The surface this antibody Fv covers is a stretch of β-strands and loops bordered by helices, where acidic side chains lie among hydrophobic patches. It belongs to the target, the mitochondrial glycine cleavage system H protein of rice (Oryza sativa subsp. indica). All structures and binding outcomes here are computed, not measured.

Target sequence: STVLDGLKYSSSHEWVKNDGSVATIGITDHAQGHLGEVVFVELPEAGAKVSQGGAFGNVESVKATSDINSPISGEVVEVNDKLSETPGLINSSPYEDGWMIKVKPSSPSELDALLDPAKYTKHCEEEDAH

Starting design: VH: EVQLVQSGAEVKKPGSSVKVSCKASGGSFRDNTISWVRQAPGQGLEWMGVINVVYGNTNYAQKFQGRVTITADESTSTAYMELSSLRSEDTAVYYCARRPVDLLAEDKTTYWGQGTLVTVSS VL: NFMLTQPHSVSESPGKTVTISCTRSSGKGRLRRVQWYQQRPGSAPTTVIYDYNKRPSGVPDRFSGSIDSSSNSASLTISGLKTEDEADYYCQSDDRSGQNWVFGGGTKLTVL

Numbering runs sequentially along each chain, not by an antibody scheme. Binder residues are marked heavy-chain or light-chain, and all others are the target's.

At the start, heavy-chain Leu103 and Leu104 in CDR-H3 rest against target His13 and Leu35, while CDR-H2 covers Gln52 and Gly53. Light-chain Arg32 and Arg33 in CDR-L1 form salt bridges with Glu60 and Asp67. Each candidate is made from, and compared with, the best design so far, called the reference.

## Candidate 1

Heavy-chain N57T + light-chain S97N leaves predicted affinity about the same, and neither mutation is kept. The threonine still hydrogen-bonds to the Gln52 backbone. The light-chain bond to Ala55 joins two backbones, so it plausibly depends little on the side chain.

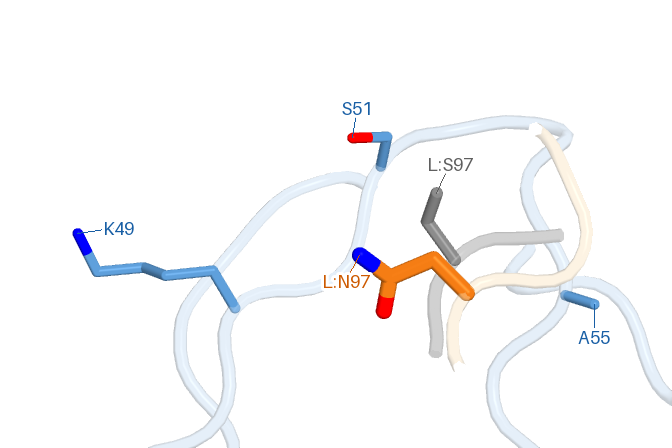
Light-chain S97N, with the old side chain gray, the new one orange, and target Lys49, Ser51 and Ala55 blue. These views use one predicted model apiece and draw its polar contacts as dashes; the description keeps to bonds found in a majority of the models.

## Candidate 2

Heavy-chain D102N+L103I + light-chain R96V+S97N ranks slightly higher and becomes the reference. Heavy-chain Asp102 sits near the like-charged Glu127, whereas the neutral asparagine hydrogen-bonds to it and to the Ser11 backbone. Heavy-chain Ile103 trades a backbone bond to Ser66 for one to Ser12, and light-chain Val96 only grazes Ala55. Relief of repulsion may help, but no mutation is isolated.

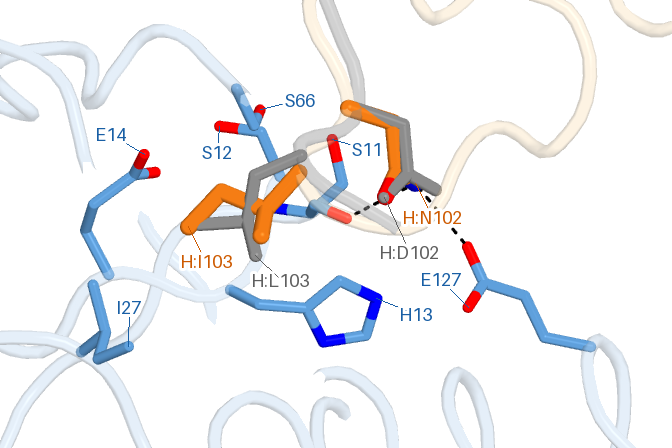
Heavy-chain D102N+L103I with target Ser11, Ser12, His13 and Glu127.

## Candidate 3

Heavy-chain V54T+V101L + light-chain Y52N+K54S ranks level with the reference, which stays. Heavy-chain Leu101 preserves the backbone bond to Asn69. The other three positions have only marginal contacts to lose, which may explain their tolerance.

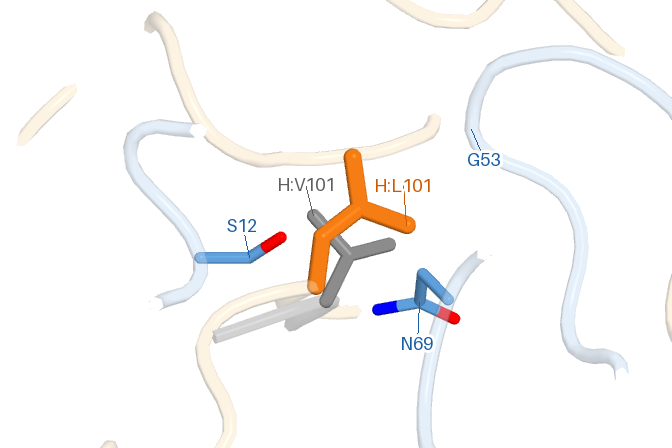
Heavy-chain V101L with target Ser12, Gly53 and Asn69.

## Candidate 4

Heavy-chain S28T+D31K+N102H + light-chain V96I is predicted to impair binding greatly and is dropped. Heavy-chain Lys31 gains a salt bridge to Glu127, and light-chain Ile96 adds packing. However, CDR-H3 loses its bonds to the Ser11 and Ser12 backbones, perhaps because the bulkier histidine shifts the loop.

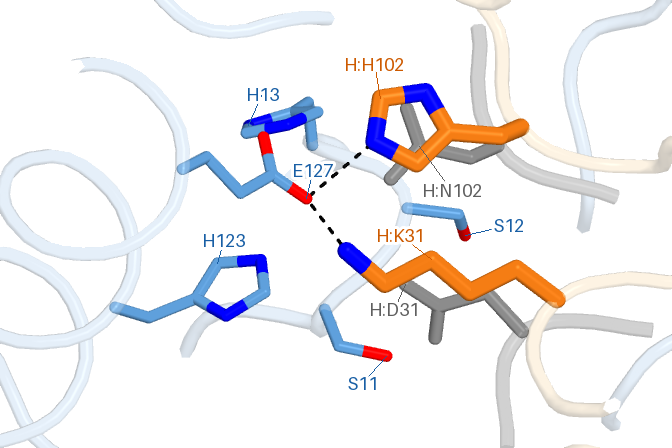
Heavy-chain D31K+N102H with target Ser11, Ser12, His123 and Glu127.

## Candidate 5

With heavy-chain V101T + light-chain Y52N, the prediction hardly moves and the reference stands. Threonine resembles valine in shape and keeps the backbone bond to Asn69. Removing the tyrosine costs only a glancing contact with Glu60.

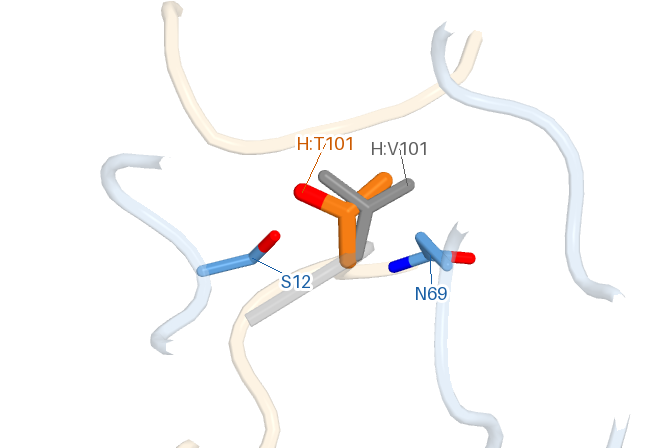
Heavy-chain V101T with target Ser12 and Asn69.

## Candidate 6

Heavy-chain N102D+I103L + light-chain V96F+N97S is about equal by the score and is not adopted. The like-charge pairing with Glu127 returns, while light-chain Phe96 spreads over Glu42, Pro44, Phe56 and Gly57. A cost in one chain may offset a gain in the other.

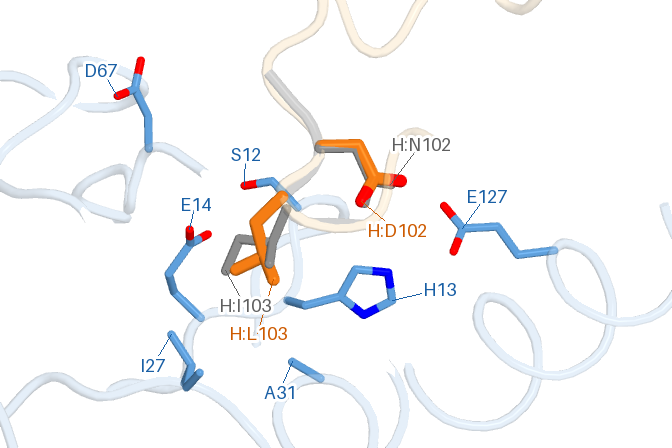
Heavy-chain N102D+I103L with target Ser12, His13, Ala31 and Glu127.

## Candidate 7

Heavy-chain N32F + light-chain R33N comes out ahead in the prediction and is the new reference. Light-chain Arg33, which by now merely lies against Asp67, gives way to a shorter amide that hydrogen-bonds to it. Neighbouring CDR-L1 residues gain contacts with Glu42, Gly57 and Glu60, suggesting a better-seated loop. Heavy-chain Phe32 makes no lasting target contact, though it could act indirectly.

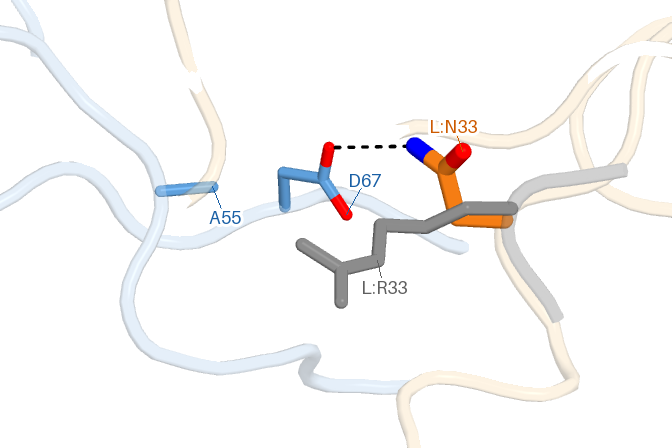
Light-chain R33N with target Ala55 and Asp67.

## Candidate 8

For heavy-chain V101T + light-chain R32I, predicted affinity decreases, and both are discarded. The isoleucine still touches Phe40 and Asn58 but gives up the arginine's salt bridge to Glu60 and its packing against Glu60 and Thr65. Since heavy-chain V101T appears harmless in candidate 5, the light-chain mutation is the likelier cause in this setting.

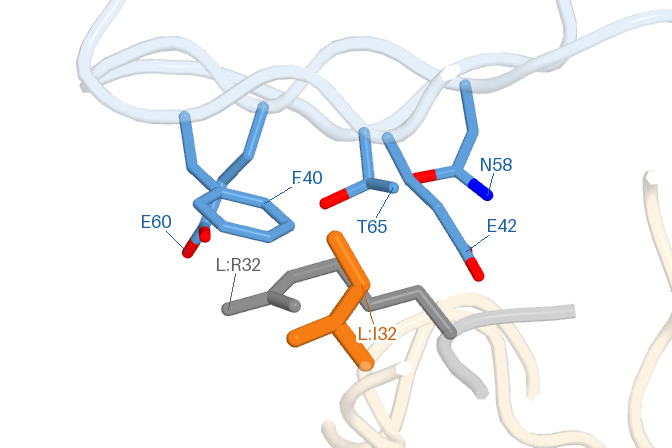
Light-chain R32I with target Phe40, Asn58, Glu60 and Thr65.

## Candidate 9

Heavy-chain V54L + light-chain R32I+D94L+N100S is predicted to improve binding, and all four are carried forward. Light-chain Ile32 now reaches Val59 and Glu60 as well as Phe40 and Asn58. In CDR-L3, light-chain Leu94 removes a negative charge beside Asp67 and rests on Ala55. The other two positions make little or no contact. The contrast with candidate 8 suggests that the accompanying mutations, perhaps chiefly that charge removal, outweigh or accommodate the arginine's loss.

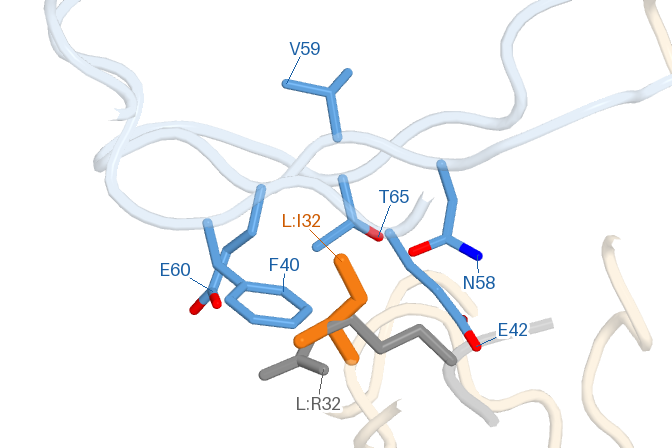
Light-chain R32I with target Phe40, Asn58, Val59 and Glu60.

## Candidate 10

Heavy-chain V101T+N102D+I103L + light-chain V96I ranks slightly lower and is set aside. Heavy-chain Asp102 finds a hydrogen bond to His13 but again faces Glu127, and the bonds to the Ser11 and Ser12 backbones disappear. Light-chain hydrogen bonds to Thr65 are also lost, so the small cost may be shared.

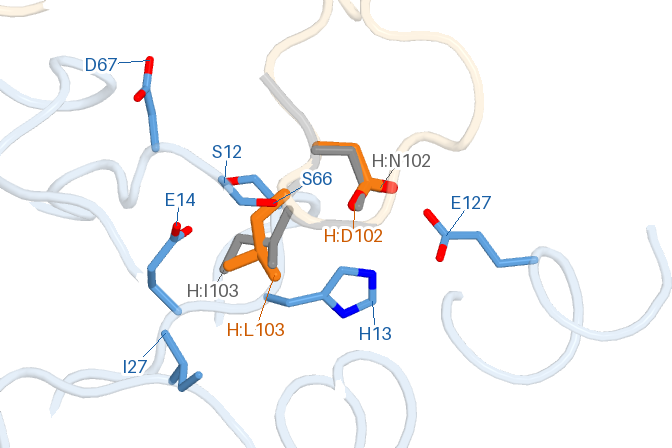
Heavy-chain N102D+I103L with target Ser12, His13, Ser66 and Glu127.

## Candidate 11

Heavy-chain N102D+I103L + light-chain N33R+N97S roughly ties in the prediction, leaving the reference in place. All four restore starting residues. The acid returns beside Glu127, while light-chain Arg33 forms a salt bridge with Asp67 that may compensate. Asparagine therefore seems not to be essential at that light-chain position.

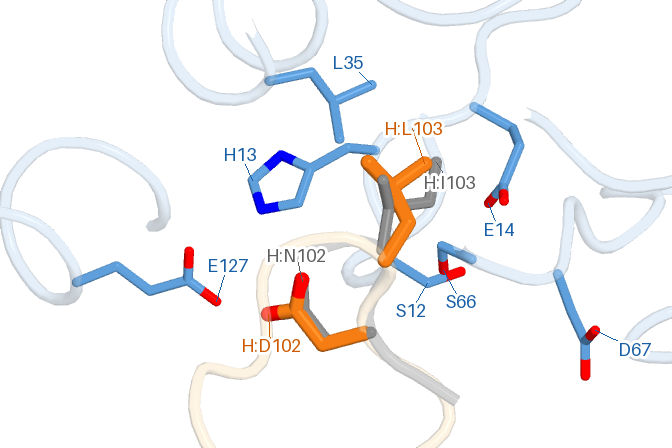
Heavy-chain N102D+I103L with target His13, Leu35, Ser66 and Glu127.

## Candidate 12

Light-chain R30L+D51T+V96I+N97L is inferior by the score and is not kept. Light-chain positions 30 and 96 retain their packing partners. Light-chain Thr51, however, loses the aspartate's hydrogen bond to Thr65, and light-chain Leu97 cannot make the asparagine's bond to the Glu45 backbone. These polar losses are a plausible cause.

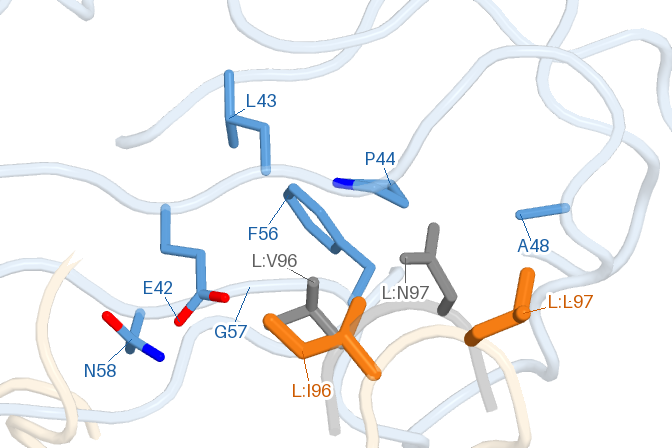
Light-chain V96I+N97L with target Glu42, Pro44, Ala48 and Phe56.

## Candidate 13

Heavy-chain T33D+T58A+V101T + light-chain N53D makes no clear difference to predicted binding, so the reference holds. Neither new aspartate engages the target, and heavy-chain Ala58 gives up only a faint touch on Ser51. The backbone bond to Asn69 again survives.

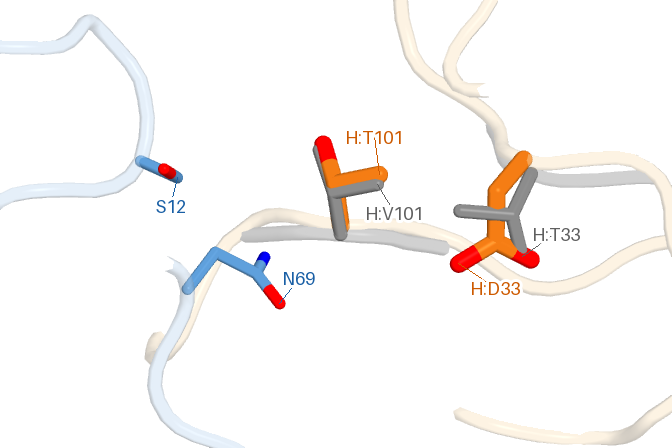
Heavy-chain T33D+V101T with target Ser12 and Asn69.

## Candidate 14

Heavy-chain N52L+L104M + light-chain L94N+V96R comes out far behind in the prediction and is rejected. Heavy-chain Leu52 loses the bond to the Gly53 backbone, and heavy-chain Met104 loses Leu35. The light-chain mutations gain a hydrogen bond to Asp67 and a salt bridge to Glu42, but surrender Ala55, Pro44 and Phe56. The new polar contacts apparently do not repay the lost hydrophobic packing.

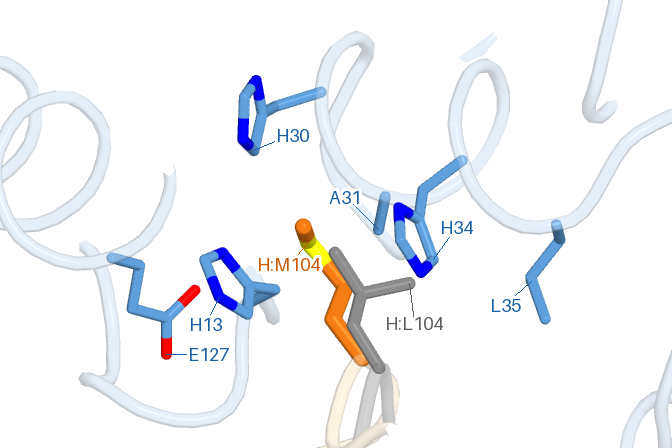
Heavy-chain L104M with target His13, His30, Ala31, His34 and Leu35.

## Candidate 15

Heavy-chain Y55H+T58Y ranks about the same and is not carried forward. The smaller histidine hydrogen-bonds to Gln52 but no longer covers Gly53, Ala113 or Leu114, while the new tyrosine only brushes Ser51. Packing on this part of the target thus looks replaceable.

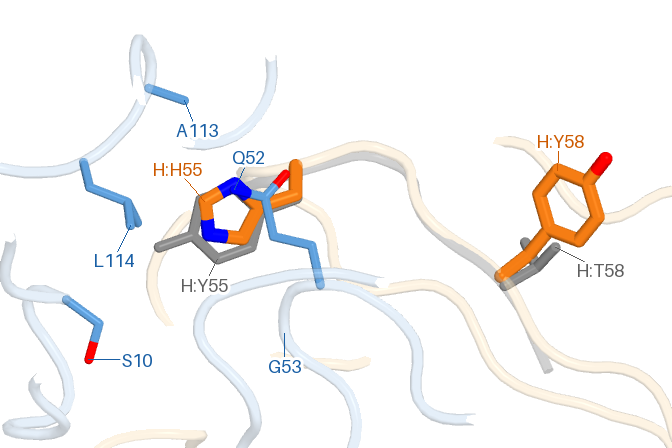
Heavy-chain Y55H+T58Y with target Gln52, Gly53, Ala113 and Leu114.

## Candidate 16

With heavy-chain N57L+V101H+N102H + light-chain R30W, predicted affinity decreases sharply, and the reference remains. Three of the positions keep their contacts, but heavy-chain His102 loses the bond to Glu127. Heavy-chain Ile103 loses its backbone bond to Ser12, as in candidate 4, and heavy-chain Arg99 its salt bridge to Asp67. Histidine may again be distorting CDR-H3.

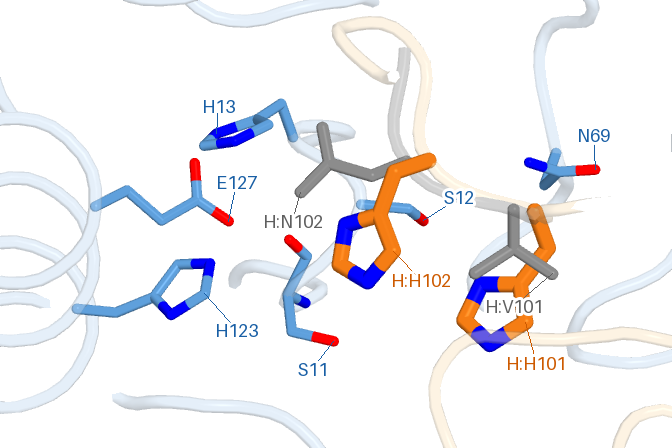
Heavy-chain V101H+N102H with target Ser11, Ser12, Asn69 and Glu127.

## Candidate 17

Heavy-chain N57H+T58L + light-chain D51Q+V96R ranks lower and is dropped. Light-chain Arg96 again pairs with Glu42 at the expense of packing on Pro44 and Phe56. Light-chain Gln51 bonds to the backbone of Thr65 and stops packing against that residue. Both echo earlier losses, though neither can be singled out.

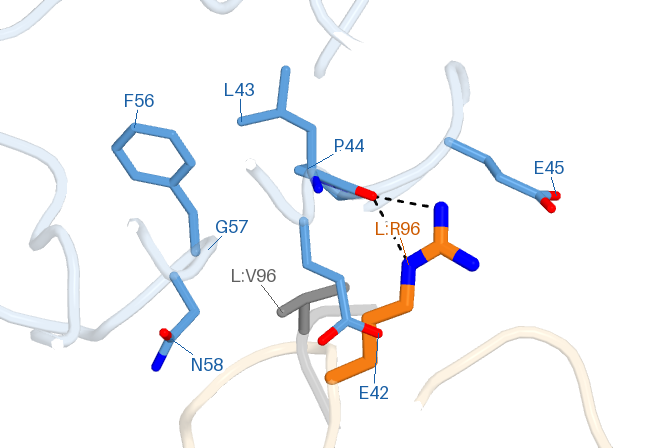
Light-chain V96R with target Glu42, Leu43, Pro44 and Phe56.

## Candidate 18

Heavy-chain N57T + light-chain P56A is comparable by the score, and the reference is unchanged. The threonine stays against Gln52 and adds a hydrogen bond to its backbone, with no evident net benefit. Light-chain position 56 has no stable target contact in either form.

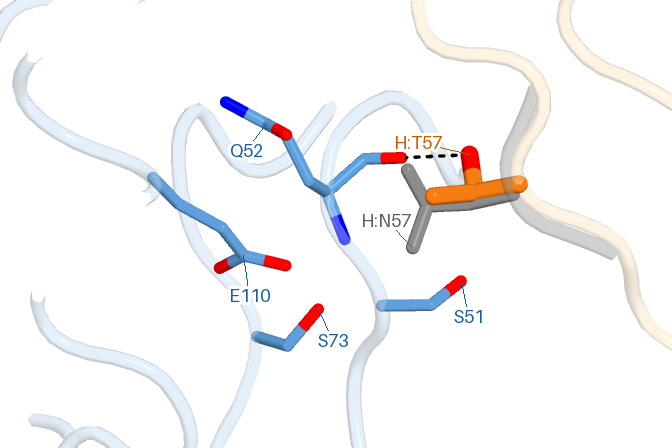
Heavy-chain N57T with target Ser51, Gln52, Ser73 and Glu110.

## Candidate 19

Heavy-chain N57A+L104Y+K108Q + light-chain K28N is predicted to impair binding and is discarded. Heavy-chain Tyr104 keeps the leucine's partners and adds hydrogen bonds to His13, His30 and Glu127, while contacts at the other mutated sites change little. These local contacts do not explain the decline. The larger ring may displace CDR-H3, since heavy-chain Arg99 loses its bridge to Asp67 and heavy-chain Asn102 its bond to Ser11.

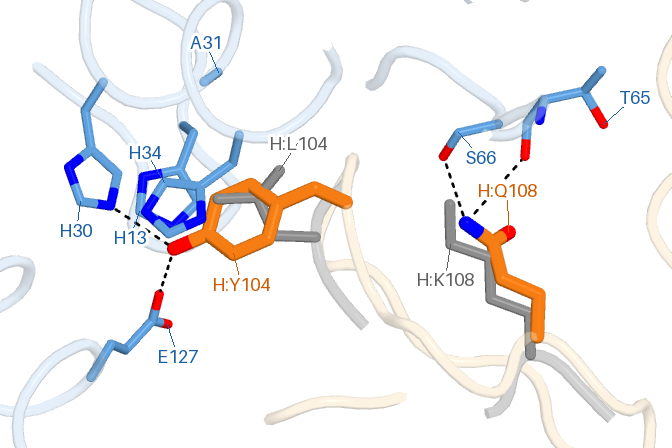
Heavy-chain L104Y+K108Q with target His13, His30, Thr65, Ser66 and Glu127.

## The resulting design

Candidate 9 is the best overall, ranking far higher than the start, with a confidently predicted interface. It carries heavy-chain N32F+V54L+D102N+L103I and light-chain R32I+R33N+D94L+R96V+S97N+N100S, accumulated through candidates 2, 7 and 9.

Final design: VH: EVQLVQSGAEVKKPGSSVKVSCKASGGSFRDFTISWVRQAPGQGLEWMGVINVLYGNTNYAQKFQGRVTITADESTSTAYMELSSLRSEDTAVYYCARRPVNILAEDKTTYWGQGTLVTVSS VL: NFMLTQPHSVSESPGKTVTISCTRSSGKGRLINVQWYQQRPGSAPTTVIYDYNKRPSGVPDRFSGSIDSSSNSASLTISGLKTEDEADYYCQSLDVNGQSWVFGGGTKLTVL

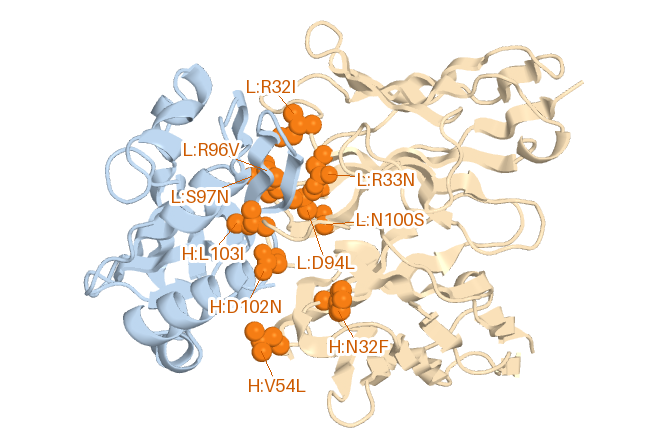
The whole final complex, with the target pale blue, the binder pale orange and the side chains that differ from the start as orange spheres.

## What this target wants

Because the mutations come in groups, these preferences are inferences. In CDR-H3, the predictions favor branched aliphatic side chains at heavy-chain 103 and 104, against His13 and Leu35, with leucine at the latter. Asparagine at heavy-chain 102 links Ser11 and Glu127, though its advantage over aspartate is slight at most.

They also favor hydrophobic residues at light-chain 94 and 96, over Ala55, Pro44 and Phe56, and aspartate at light-chain 51 for Thr65. Light-chain 33 suits a polar partner for Asp67, either asparagine or, in some settings, arginine. Light-chain 32 covers Phe40, where the value of isoleucine depends on the accompanying mutations. Heavy-chain 55, 57, 58 and 101 tolerate some variety.

The predictions disfavor designs with histidine at heavy-chain 102, methionine or tyrosine at heavy-chain 104, threonine or glutamine at light-chain 51, or arginine at light-chain 96. On this surface, they argue against adding a salt bridge or hydrogen bond when it costs hydrophobic packing or unsettles CDR-H3.